# Mutating a minibinder against a Leptospira protein-tyrosine-phosphatase

The surface covered by this minibinder lay across helices, a strand and adjoining loops of a protein-tyrosine-phosphatase from Leptospira. It combined phenylalanine, leucine and isoleucine side chains with charged and polar groups.

Target sequence: MKEKIKVLFICLGNICRSPAAEGAFQNLVNQRKLEHIFEIDSCGTSGYHDGDLADPRTRKIAEKRGIRLTHRSRKLKKTDLAHFDYLLVMDENNFLDVISLTNEKKIQEKIFLFGKFRSDAGAPIVPDPYYKNETAFENVQDLVEDCSLGFLNFLGVDECLK

Starting binder: NPRSERRLAELAREMAEAVGRDPERLKELAREMRDAALEALRGDPEYQEVVRRIIRRLLRKVDEGKVDENTVEKTYEALLRLMKEAEMMRRQ

Backbone model:
């Protein structure tokens, strides 16, 4: 019996960036018929939006890409740090927030800037679109889809399963 | 690399001693830590930008009187983690 690869996407409010990333990665996993080997979730470093669906602008763009976002926001729990294998943060603030929750080096080694998995040159940051326009939300969606592919390739699971 | 990691560790220890006593010294040391991390990340301008953001945040906290020894330690740990991430991604 193979253990699942447990992936957690983390941003501030869990309504824009991390739900989009969760949905993009889940969609890719489904397309590749890999859903049986992954556990995928998202959360926020703040609980301000707990219980809310993703931002309507995030949901609209995802739906145009064939992705239905049903996740309801939740705050990061300390038990998540031990449970998940990969803690994928969107920016430096998320990075510091998660590092600050633990003194364990083994847990800190699970923390990655999701934007690093992009295929093109650019900062390893997924920018916060919340106070910006529709183009910013489209750019985030494009970026998280690209980073999802890069992350899946980094994991190397397609090669091993085929 | 080991040399860069030792330099960052030395700076973190000096910063911890300056906490609560000498905020201008603390800011000077934070800038030295930034510069050491930027040098360690030569060839990784994307990660260099993350370092600048982290240190800018730290300097702001010093001005607000919101830095303790744990803040210093966590900043140091974050920079080490970024350096290791950058190295790992280069090898891929």
């Amino acid at each position: 019996m193979k253990e699942k690869i447990k992936v957690l996407f983390i941003c501030l409010g869990n309504i824009c960036r991390s739900p989009a990333a969760e949905g993009a990665f889940q969609n890719l996993v489904n397309q590749r018929k890999l859903e049986h080997i992954f556990e995928i979730d998202s959360c926020g470093t703040s609980g301000y939006h707990d219980g809310d669906l993703a931002d309507p602008r995030t949901r609209k763009i995802a739906e145009k890409r064939g992705i239905r976002l049903t996740h309801r926001s939740r705050k990061l729990k300390k038990t998540d740090l031990a449970h998940f294998d990969y803690l994928l943060v969107m920016d430096e603030n998320n990075f510091l927030d998660v590092i600050s929750l633990t003194n364990e080096k083994k847990i800190q080694e699970k923390i990655f800037l999701f934007g690093k998995f992009r295929s093109d040159a650019g900062a390893p940051i997924v920018p916060d679109p919340y106070y910006k326009n529709e183009t910013a939300f489209e750019n985030v969606q494009d970026l998280v889809e690209d980073c999802s592919l890069g992350f899946l390739n980094f994991l190397g699971v397609d090669e091993c399963l085929k | 690399n080991p040399r860069s990691e030792r330099r960052l560790a030395e700076l973190a220890r000096e910063m911890a001693e300056a906490v609560g006593r000498d905020p201008e010294r603390l800011k000077e040391l934070a800038r030295e830590m930034r510069d050491a991390a930027l040098e360690a990340l030569r060839g990784d301008p994307e990660y260099q930008e993350v370092v600048r953001r982290i240190i800018r945040r730290l300097l702001r906290k010093v001005d607000e009187g919101k830095v303790d020894e744990n803040t210093v330690e966590k900043t140091y740990e974050a920079l080490l983690r970024l350096m290791k991430e950058a190295e790992m991604m280069r090898r891929q």

Two binder helices made most of the contacts. Helix 3 lay against target Glu92, Leu96, Leu113, Lys116 and Pro124, while helix 4 covered target Phe95, Ile99, Phe112 and Phe117. Below, residues numbered up to 89 belong to the binder, and those from 91 onward to the target.

All structures and effects on binding were computed, and none was measured. Each trial made one mutation in the running best and was compared with it.

## Trial 1: Ile54 to Trp

Changing Ile54 to Trp in helix 3 made predicted binding much weaker. Isoleucine had rested against target Glu92 and Leu96. Tryptophan kept both contacts, reached Phe95 and hydrogen-bonded to the Glu92 backbone, but binder Val50 lost target Leu113 and binder Lys74 lost target Ile99. The bulky indole probably disturbed the seating of both helices. Ile54 was retained.

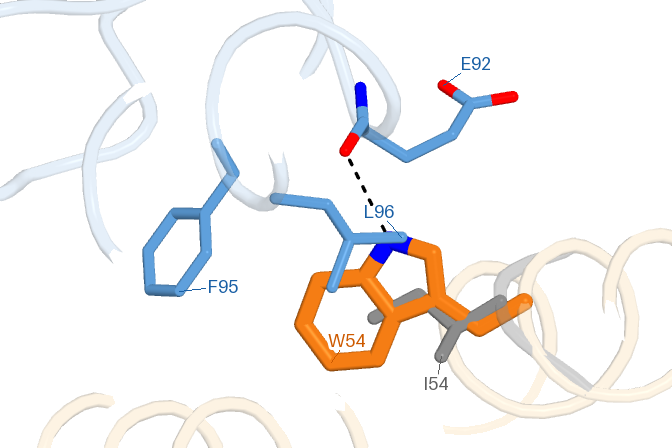
Ile54 to Trp, with the old side chain in gray, the new one in orange, and target Glu92, Phe95 and Leu96 in blue. Each close-up shows one of several predicted models, with close polar atoms joined by dashes; the text follows the consensus of the predictions, so the two can differ.

## Trial 2: Tyr47 to Glu

Tyr47 to Glu, also in helix 3, was predicted to be deleterious. Glutamate preserved tyrosine's contact with target Lys116 and added a salt bridge, while binder Ile54 lost touch with target Glu92. Exposed ion pairs compete with water, and in this design the new one apparently did not offset what was lost. The starting design remained the running best.

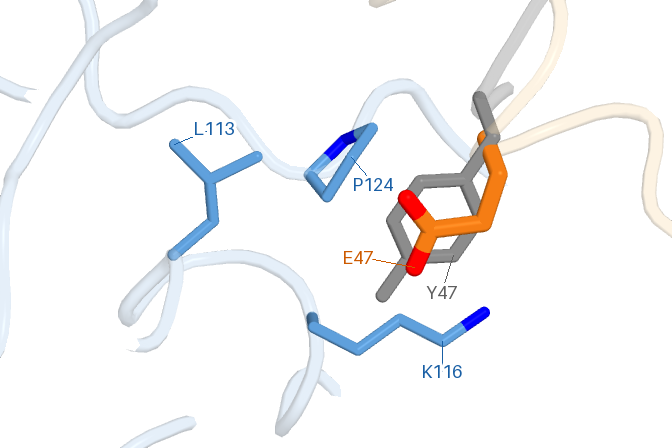
Tyr47 to Glu beside target Leu113, Lys116 and Pro124.

## Trial 3: Ala78 to Trp

Predicted affinity was far lower with Ala78 to Trp in helix 4, and the mutation was dropped. The alanine methyl had sat against target Phe95. The mutant could not be placed reliably on the target, so its contacts were uncertain, although a lack of room for the indole was a plausible cause.

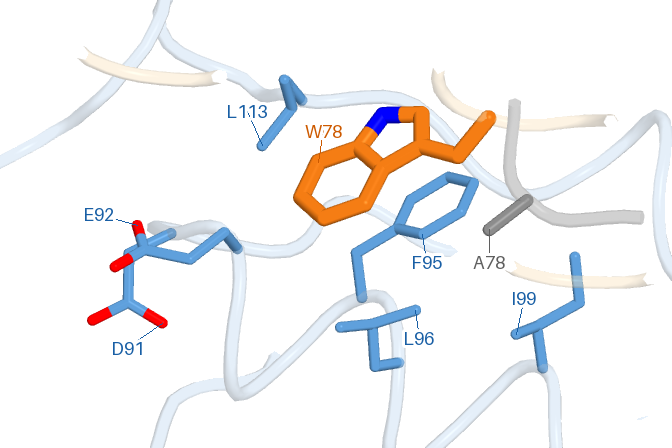
Ala78 to Trp with target residues including Phe95, Leu96 and Ile99.

## Trial 4: Met89 to Phe

Met89 to Phe, near the end of helix 4, was predicted to boost binding. Methionine had touched target Lys116 and Phe117; phenylalanine kept these and added Phe112 and Phe154. A rigid aromatic ring probably filled this cluster of three target phenylalanines better than a flexible chain. The mutant became the running best.

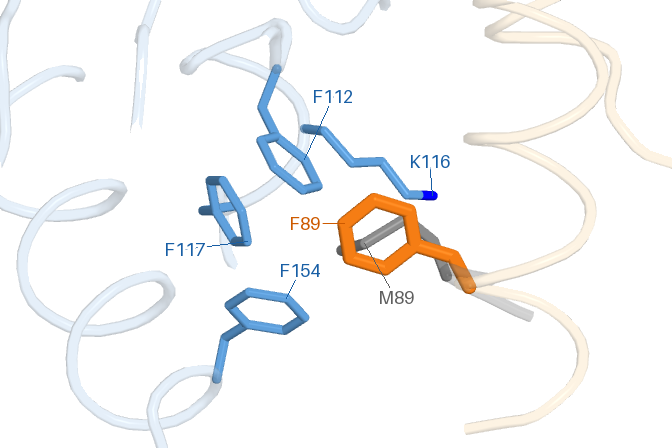
Met89 to Phe among target Phe112, Lys116, Phe117 and Phe154.

## Trial 5: Ala78 to Asn

Ala78 to Asn was predicted to diminish binding greatly. Whereas alanine lay against target Phe95, the asparagine variant gave no dependable bound arrangement. A larger, polar amide may have been hard to accommodate beside the nonpolar ring, but no contacts could confirm this. Alanine stayed.

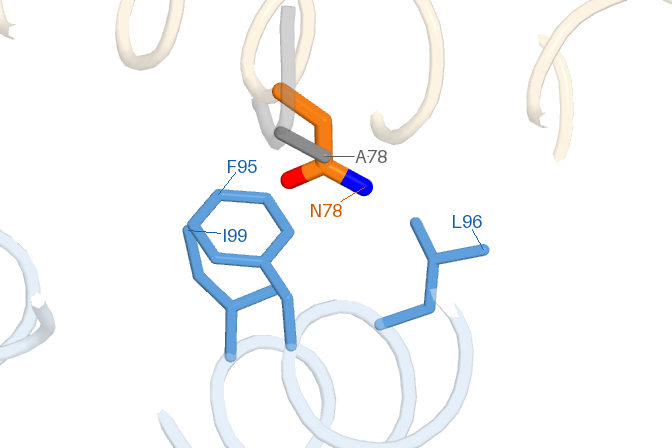
Ala78 to Asn near target Phe95, Leu96 and Ile99.

## Trial 6: Leu82 to Phe

With Leu82 to Phe in helix 4, predicted binding was much weaker. The ring kept leucine's contact with target Phe95 and reached Leu113, while binder Arg81 lost target Ile99. These modest changes did not readily explain so large an effect, though the ring may have crowded a space suited to leucine. The mutation was discarded.

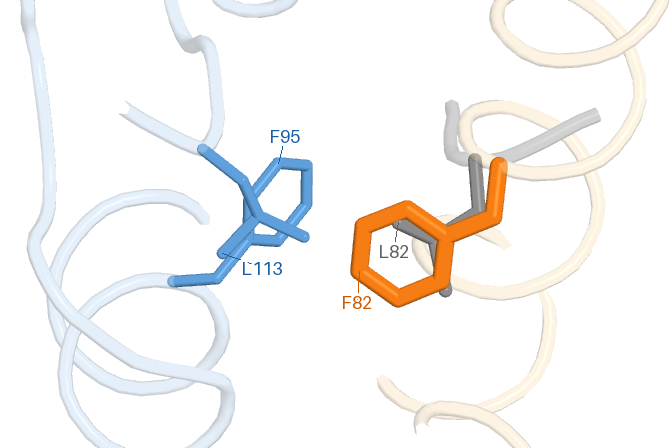
Leu82 to Phe beside target Phe95 and Leu113.

## Trial 7: Ala78 to Val

Ala78 to Val lowered predicted affinity and was not kept. Valine extended alanine's contact with target Phe95 to Leu96 and Ile99. Elsewhere, binder Val50 traded target Leu113 for Ile125, target Lys116 passed from binder Tyr47 to Glu85, and binder Arg81 lost Ile99. Together with the tryptophan and asparagine results, this rearrangement suggested that the site had little room beyond a methyl group.

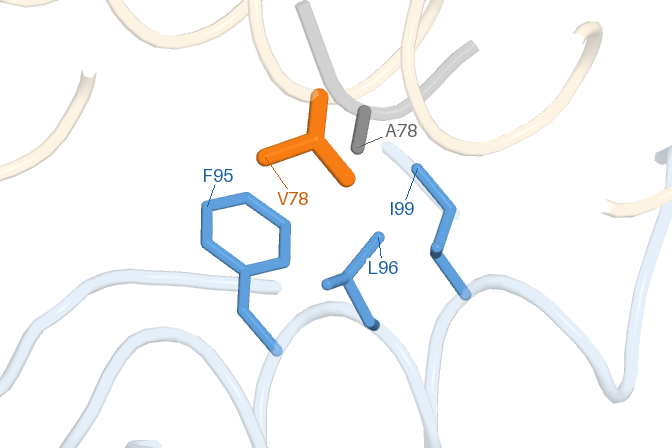
Ala78 to Val with target Phe95, Leu96 and Ile99.

## Trial 8: Glu85 to Met

Glu85 to Met in helix 4 was predicted to be neutral. Glutamate had leaned on target Phe112, and methionine also reached Phe95 and Leu113. Binder Ile54 gained target Phe95, while binder Arg81 lost Ile99. The wider nonpolar contact brought no evident net advantage, and the running best kept Glu85.

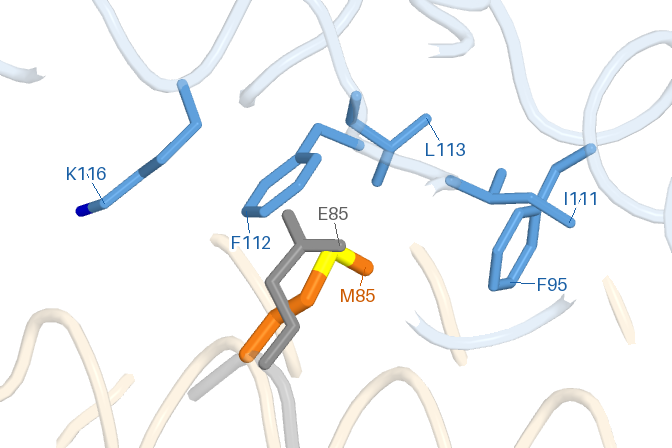
Glu85 to Met with target residues including Phe95, Phe112 and Leu113.

## Trial 9: Ile54 to Thr

Predicted binding was weaker after Ile54 to Thr. The smaller, more polar threonine only grazed target Glu92 and Leu96, where isoleucine had packed, and binder Arg57 lost a hydrogen bond to target Asn93. New contacts between helix 3 and target Gly122, Pro124 and Ile125 apparently did not compensate. With tryptophan also disfavored, the position seemed to need a medium-sized hydrophobic group, and isoleucine remained.

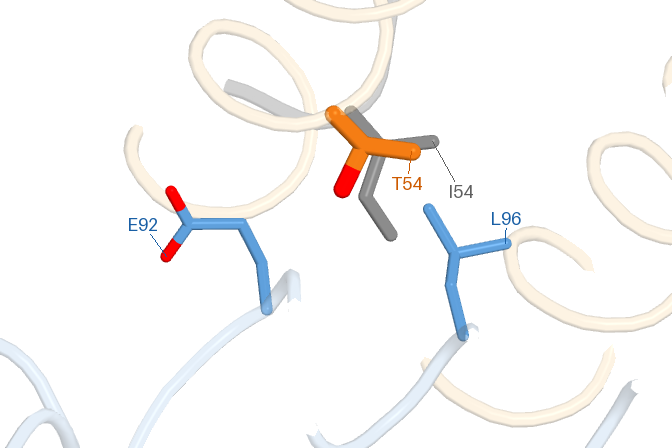
Ile54 to Thr beside target Glu92 and Leu96.

## Trial 10: Arg53 to His

The helix 3 mutation Arg53 to His was predicted to be deleterious. Both side chains touched target Glu92, but arginine's salt bridge gave way to a hydrogen bond. Histidine is shorter and mostly uncharged at neutral pH, which probably made it a poorer partner for the carboxylate. Arg53 was retained.

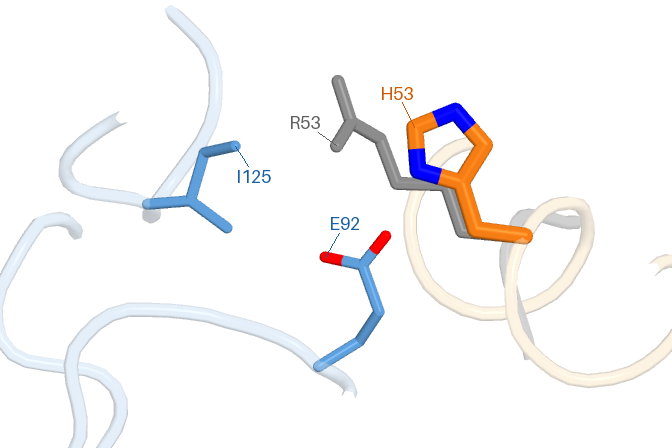
Arg53 to His near target Glu92 and Ile125.

## Trial 11: Asn70 to Phe

Predicted affinity was higher with Asn70 to Phe in helix 4. Asparagine had made no consistent contact with the target, whereas the ring lay against target Ser100. The larger side chain probably extended the edge of the interface over previously uncovered surface. Phe70 joined Phe89 in the running best.

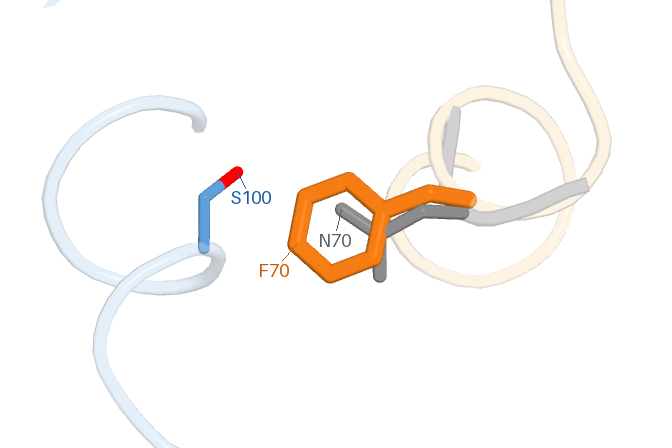
Asn70 to Phe beside target Ser100.

## Trial 12: Glu85 to Asp

Glu85 to Asp left predicted binding about the same. Glutamate had rested on target Phe112, while the shorter aspartate only brushed Ile111 and Phe112, and binder Arg81 lost target Ile99. Since neither more contact nor less had mattered, position 85 probably contributed little. The mutation was not carried forward.

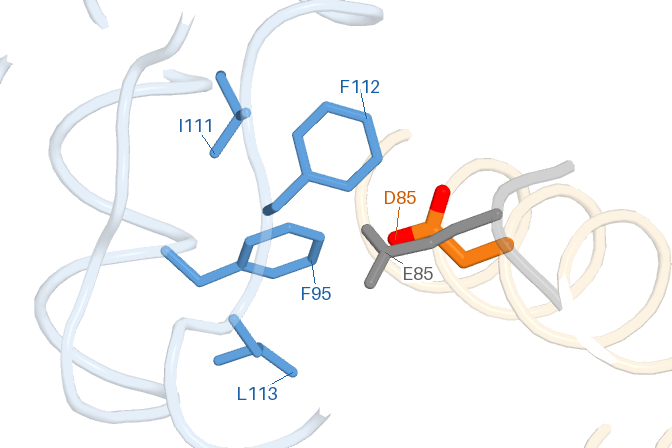
Glu85 to Asp with target Phe95, Ile111, Phe112 and Leu113.

## Trial 13: Val50 to Ser

Val50 to Ser in helix 3 was predicted to diminish binding. Valine had covered target Leu113 and Pro124; serine left both and hydrogen-bonded to target Glu92. Binder Arg53 lost its packing against Glu92, and binder Glu46 gained a hydrogen bond to the backbone of target Ala123. The polar gains probably could not replace the nonpolar contact, and valine stayed.

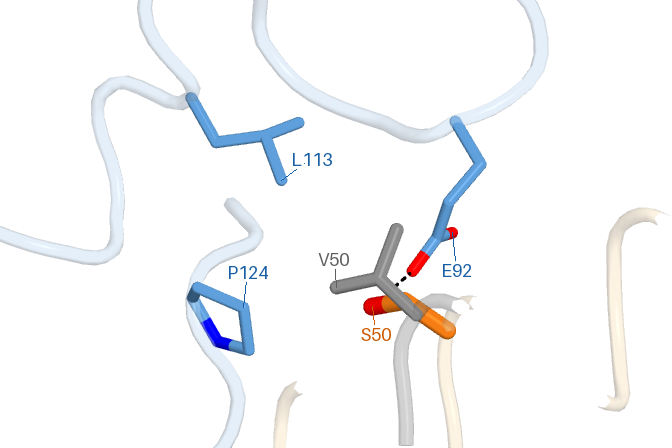
Val50 to Ser near target Glu92, Leu113 and Pro124.

## Trial 14: Met88 to Leu

Predicted affinity was essentially unchanged by Met88 to Leu in helix 4. Methionine had touched target Phe112 and Phe154, and leucine kept only Phe112. Reaching Phe154 from here seemed dispensable, perhaps because binder Phe89 also covered it. The running best kept Met88.

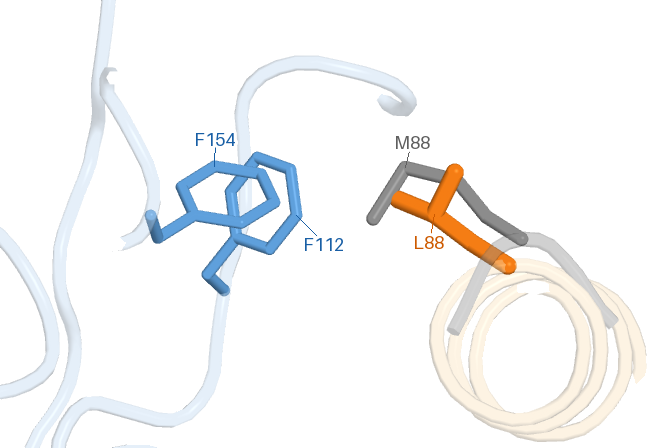
Met88 to Leu beside target Phe112 and Phe154.

## Trial 15: Arg81 to Leu

Arg81 to Leu in helix 4 was predicted to be beneficial. Arginine had lain against target Phe95, Ile99 and Glu109 and hydrogen-bonded to the backbone of Gln108, Glu109 and Ile111. Leucine gave up those bonds but kept the packing and extended it to Gln108.

Binder Lys84 now touched target Glu109 and no longer sat near the like-charged Lys105. Binder Asp44 gained a salt bridge to target Lys116 and binder Tyr47 reached Pro124, although Ile54 lost Glu92. Leucine probably covered the nonpolar patch without the cost of partly burying a charge, and the accompanying shifts may have helped. Leu81 entered the running best.

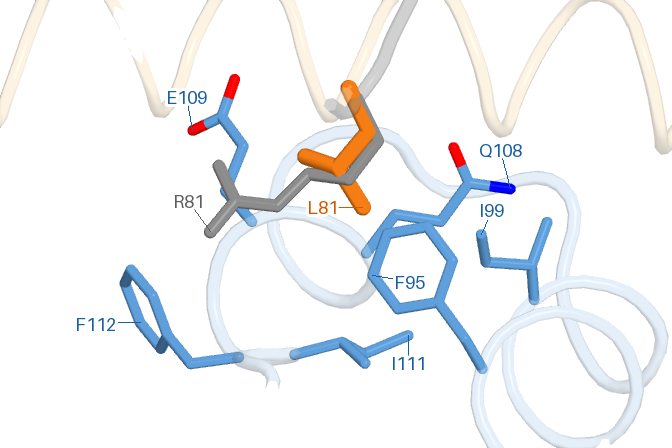
Arg81 to Leu with target residues including Phe95, Ile99, Gln108 and Glu109.

## Trial 16: Tyr47 to Glu

Repeated in the design carrying Phe70, Leu81 and Phe89, Tyr47 to Glu was predicted to be neutral. Tyrosine had touched target Lys116 and Pro124; glutamate kept only Lys116 and formed a salt bridge with it. Binder Asp44 lost its own bridge to that lysine, and binder Ala78 gained target Leu96. One ion pair may simply have replaced another, and the contrast with trial 2 suggested that the effect depended on the surrounding design. Tyr47 remained.

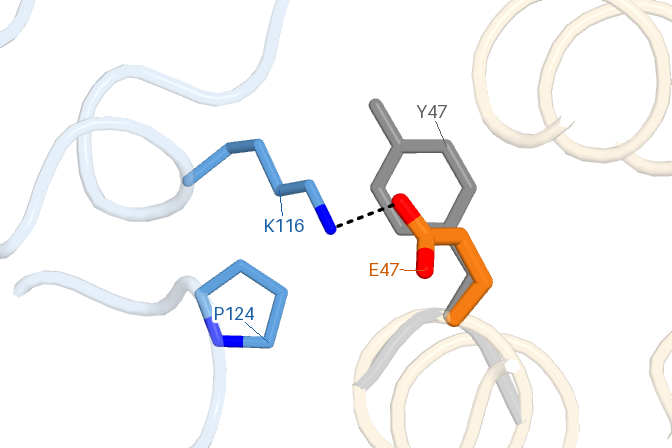
Tyr47 to Glu beside target Lys116 and Pro124.

## Trial 17: Val50 to Phe

Val50 to Phe made little difference to predicted binding and was not adopted. The ring kept valine's contacts with target Leu113 and Pro124 and added Asp91, Glu92, Phe95 and Ile125. Binder Ile54 and Ala78 also gained contacts, but Asp44 lost its salt bridge and Tyr47 lost target Pro124. Gains and losses may have cancelled. Alongside the serine result, this suggested that nonpolar character mattered more here than size.

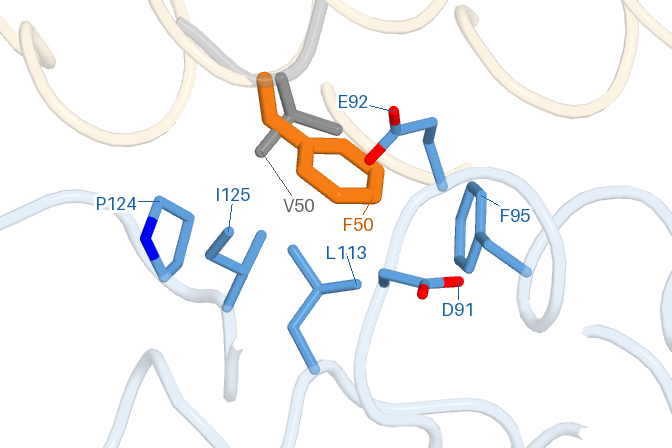
Val50 to Phe with target residues including Phe95, Leu113, Pro124 and Ile125.

## Trial 18: Lys84 to Arg

With Lys84 to Arg in helix 4, predicted affinity was about the same. Lysine had packed against target Glu109 and formed a salt bridge with it, whereas arginine lay near the positive target Lys105. Binder Leu81 lost Glu109, and Ile54 regained target Glu92. Water may have screened these charges enough to make their pairing unimportant. Lys84 was kept.

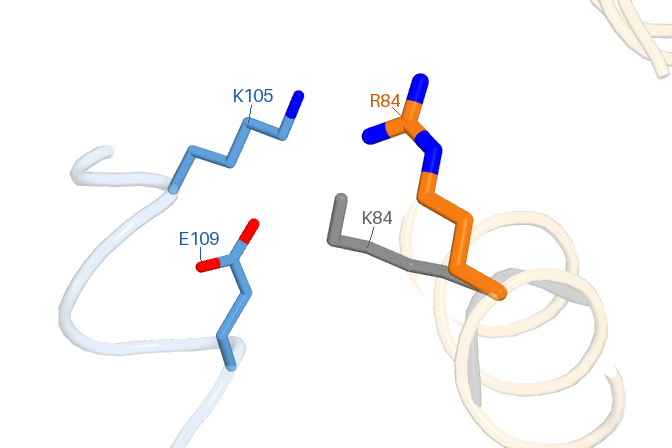
Lys84 to Arg near target Lys105 and Glu109.

## The resulting design

The overall best combined Met89 to Phe, Asn70 to Phe and Arg81 to Leu. Its predicted binding was much stronger than that of the starting design, and its interface was modelled with confidence.

Final binder: NPRSERRLAELAREMAEAVGRDPERLKELAREMRDAALEALRGDPEYQEVVRRIIRRLLRKVDEGKVDEFTVEKTYEALLLLMKEAEMFRRQ

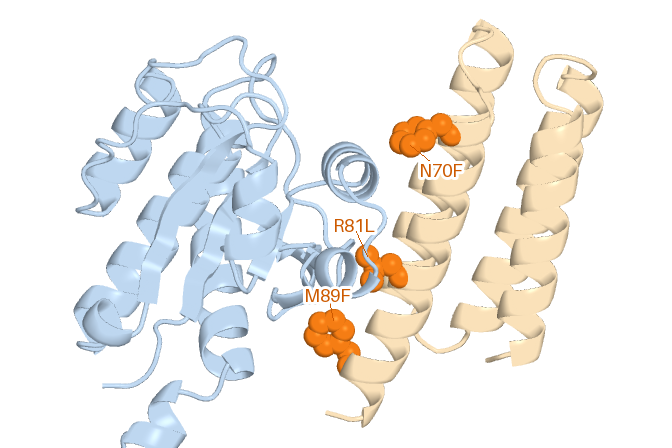
The final complex, with the target in pale blue, the binder in pale orange and the side chains that differ from the start as orange spheres.

## What this target wants from a binder

The predictions favored nonpolar side chains at three places on binder helix 4: an aromatic ring at 89 among target Phe112, Phe117 and Phe154, leucine at 81 over target Phe95 and Ile99, and phenylalanine at 70 against target Ser100. On helix 3, they favored a nonpolar residue at 50 over target Leu113 and Pro124, and arginine at 53 paired with target Glu92.

Around target Phe95 and Leu96, fit appeared strict, with binder Ile54, Ala78 and Leu82 preferred over every replacement tried. Binder positions 84, 85 and 88 tolerated their substitutions, while glutamate at 47 was neutral at best. The changes to avoid, by these predictions, were added bulk at 54, 78 or 82, small polar residues at 50 or 54, and loss of the salt bridge at 53.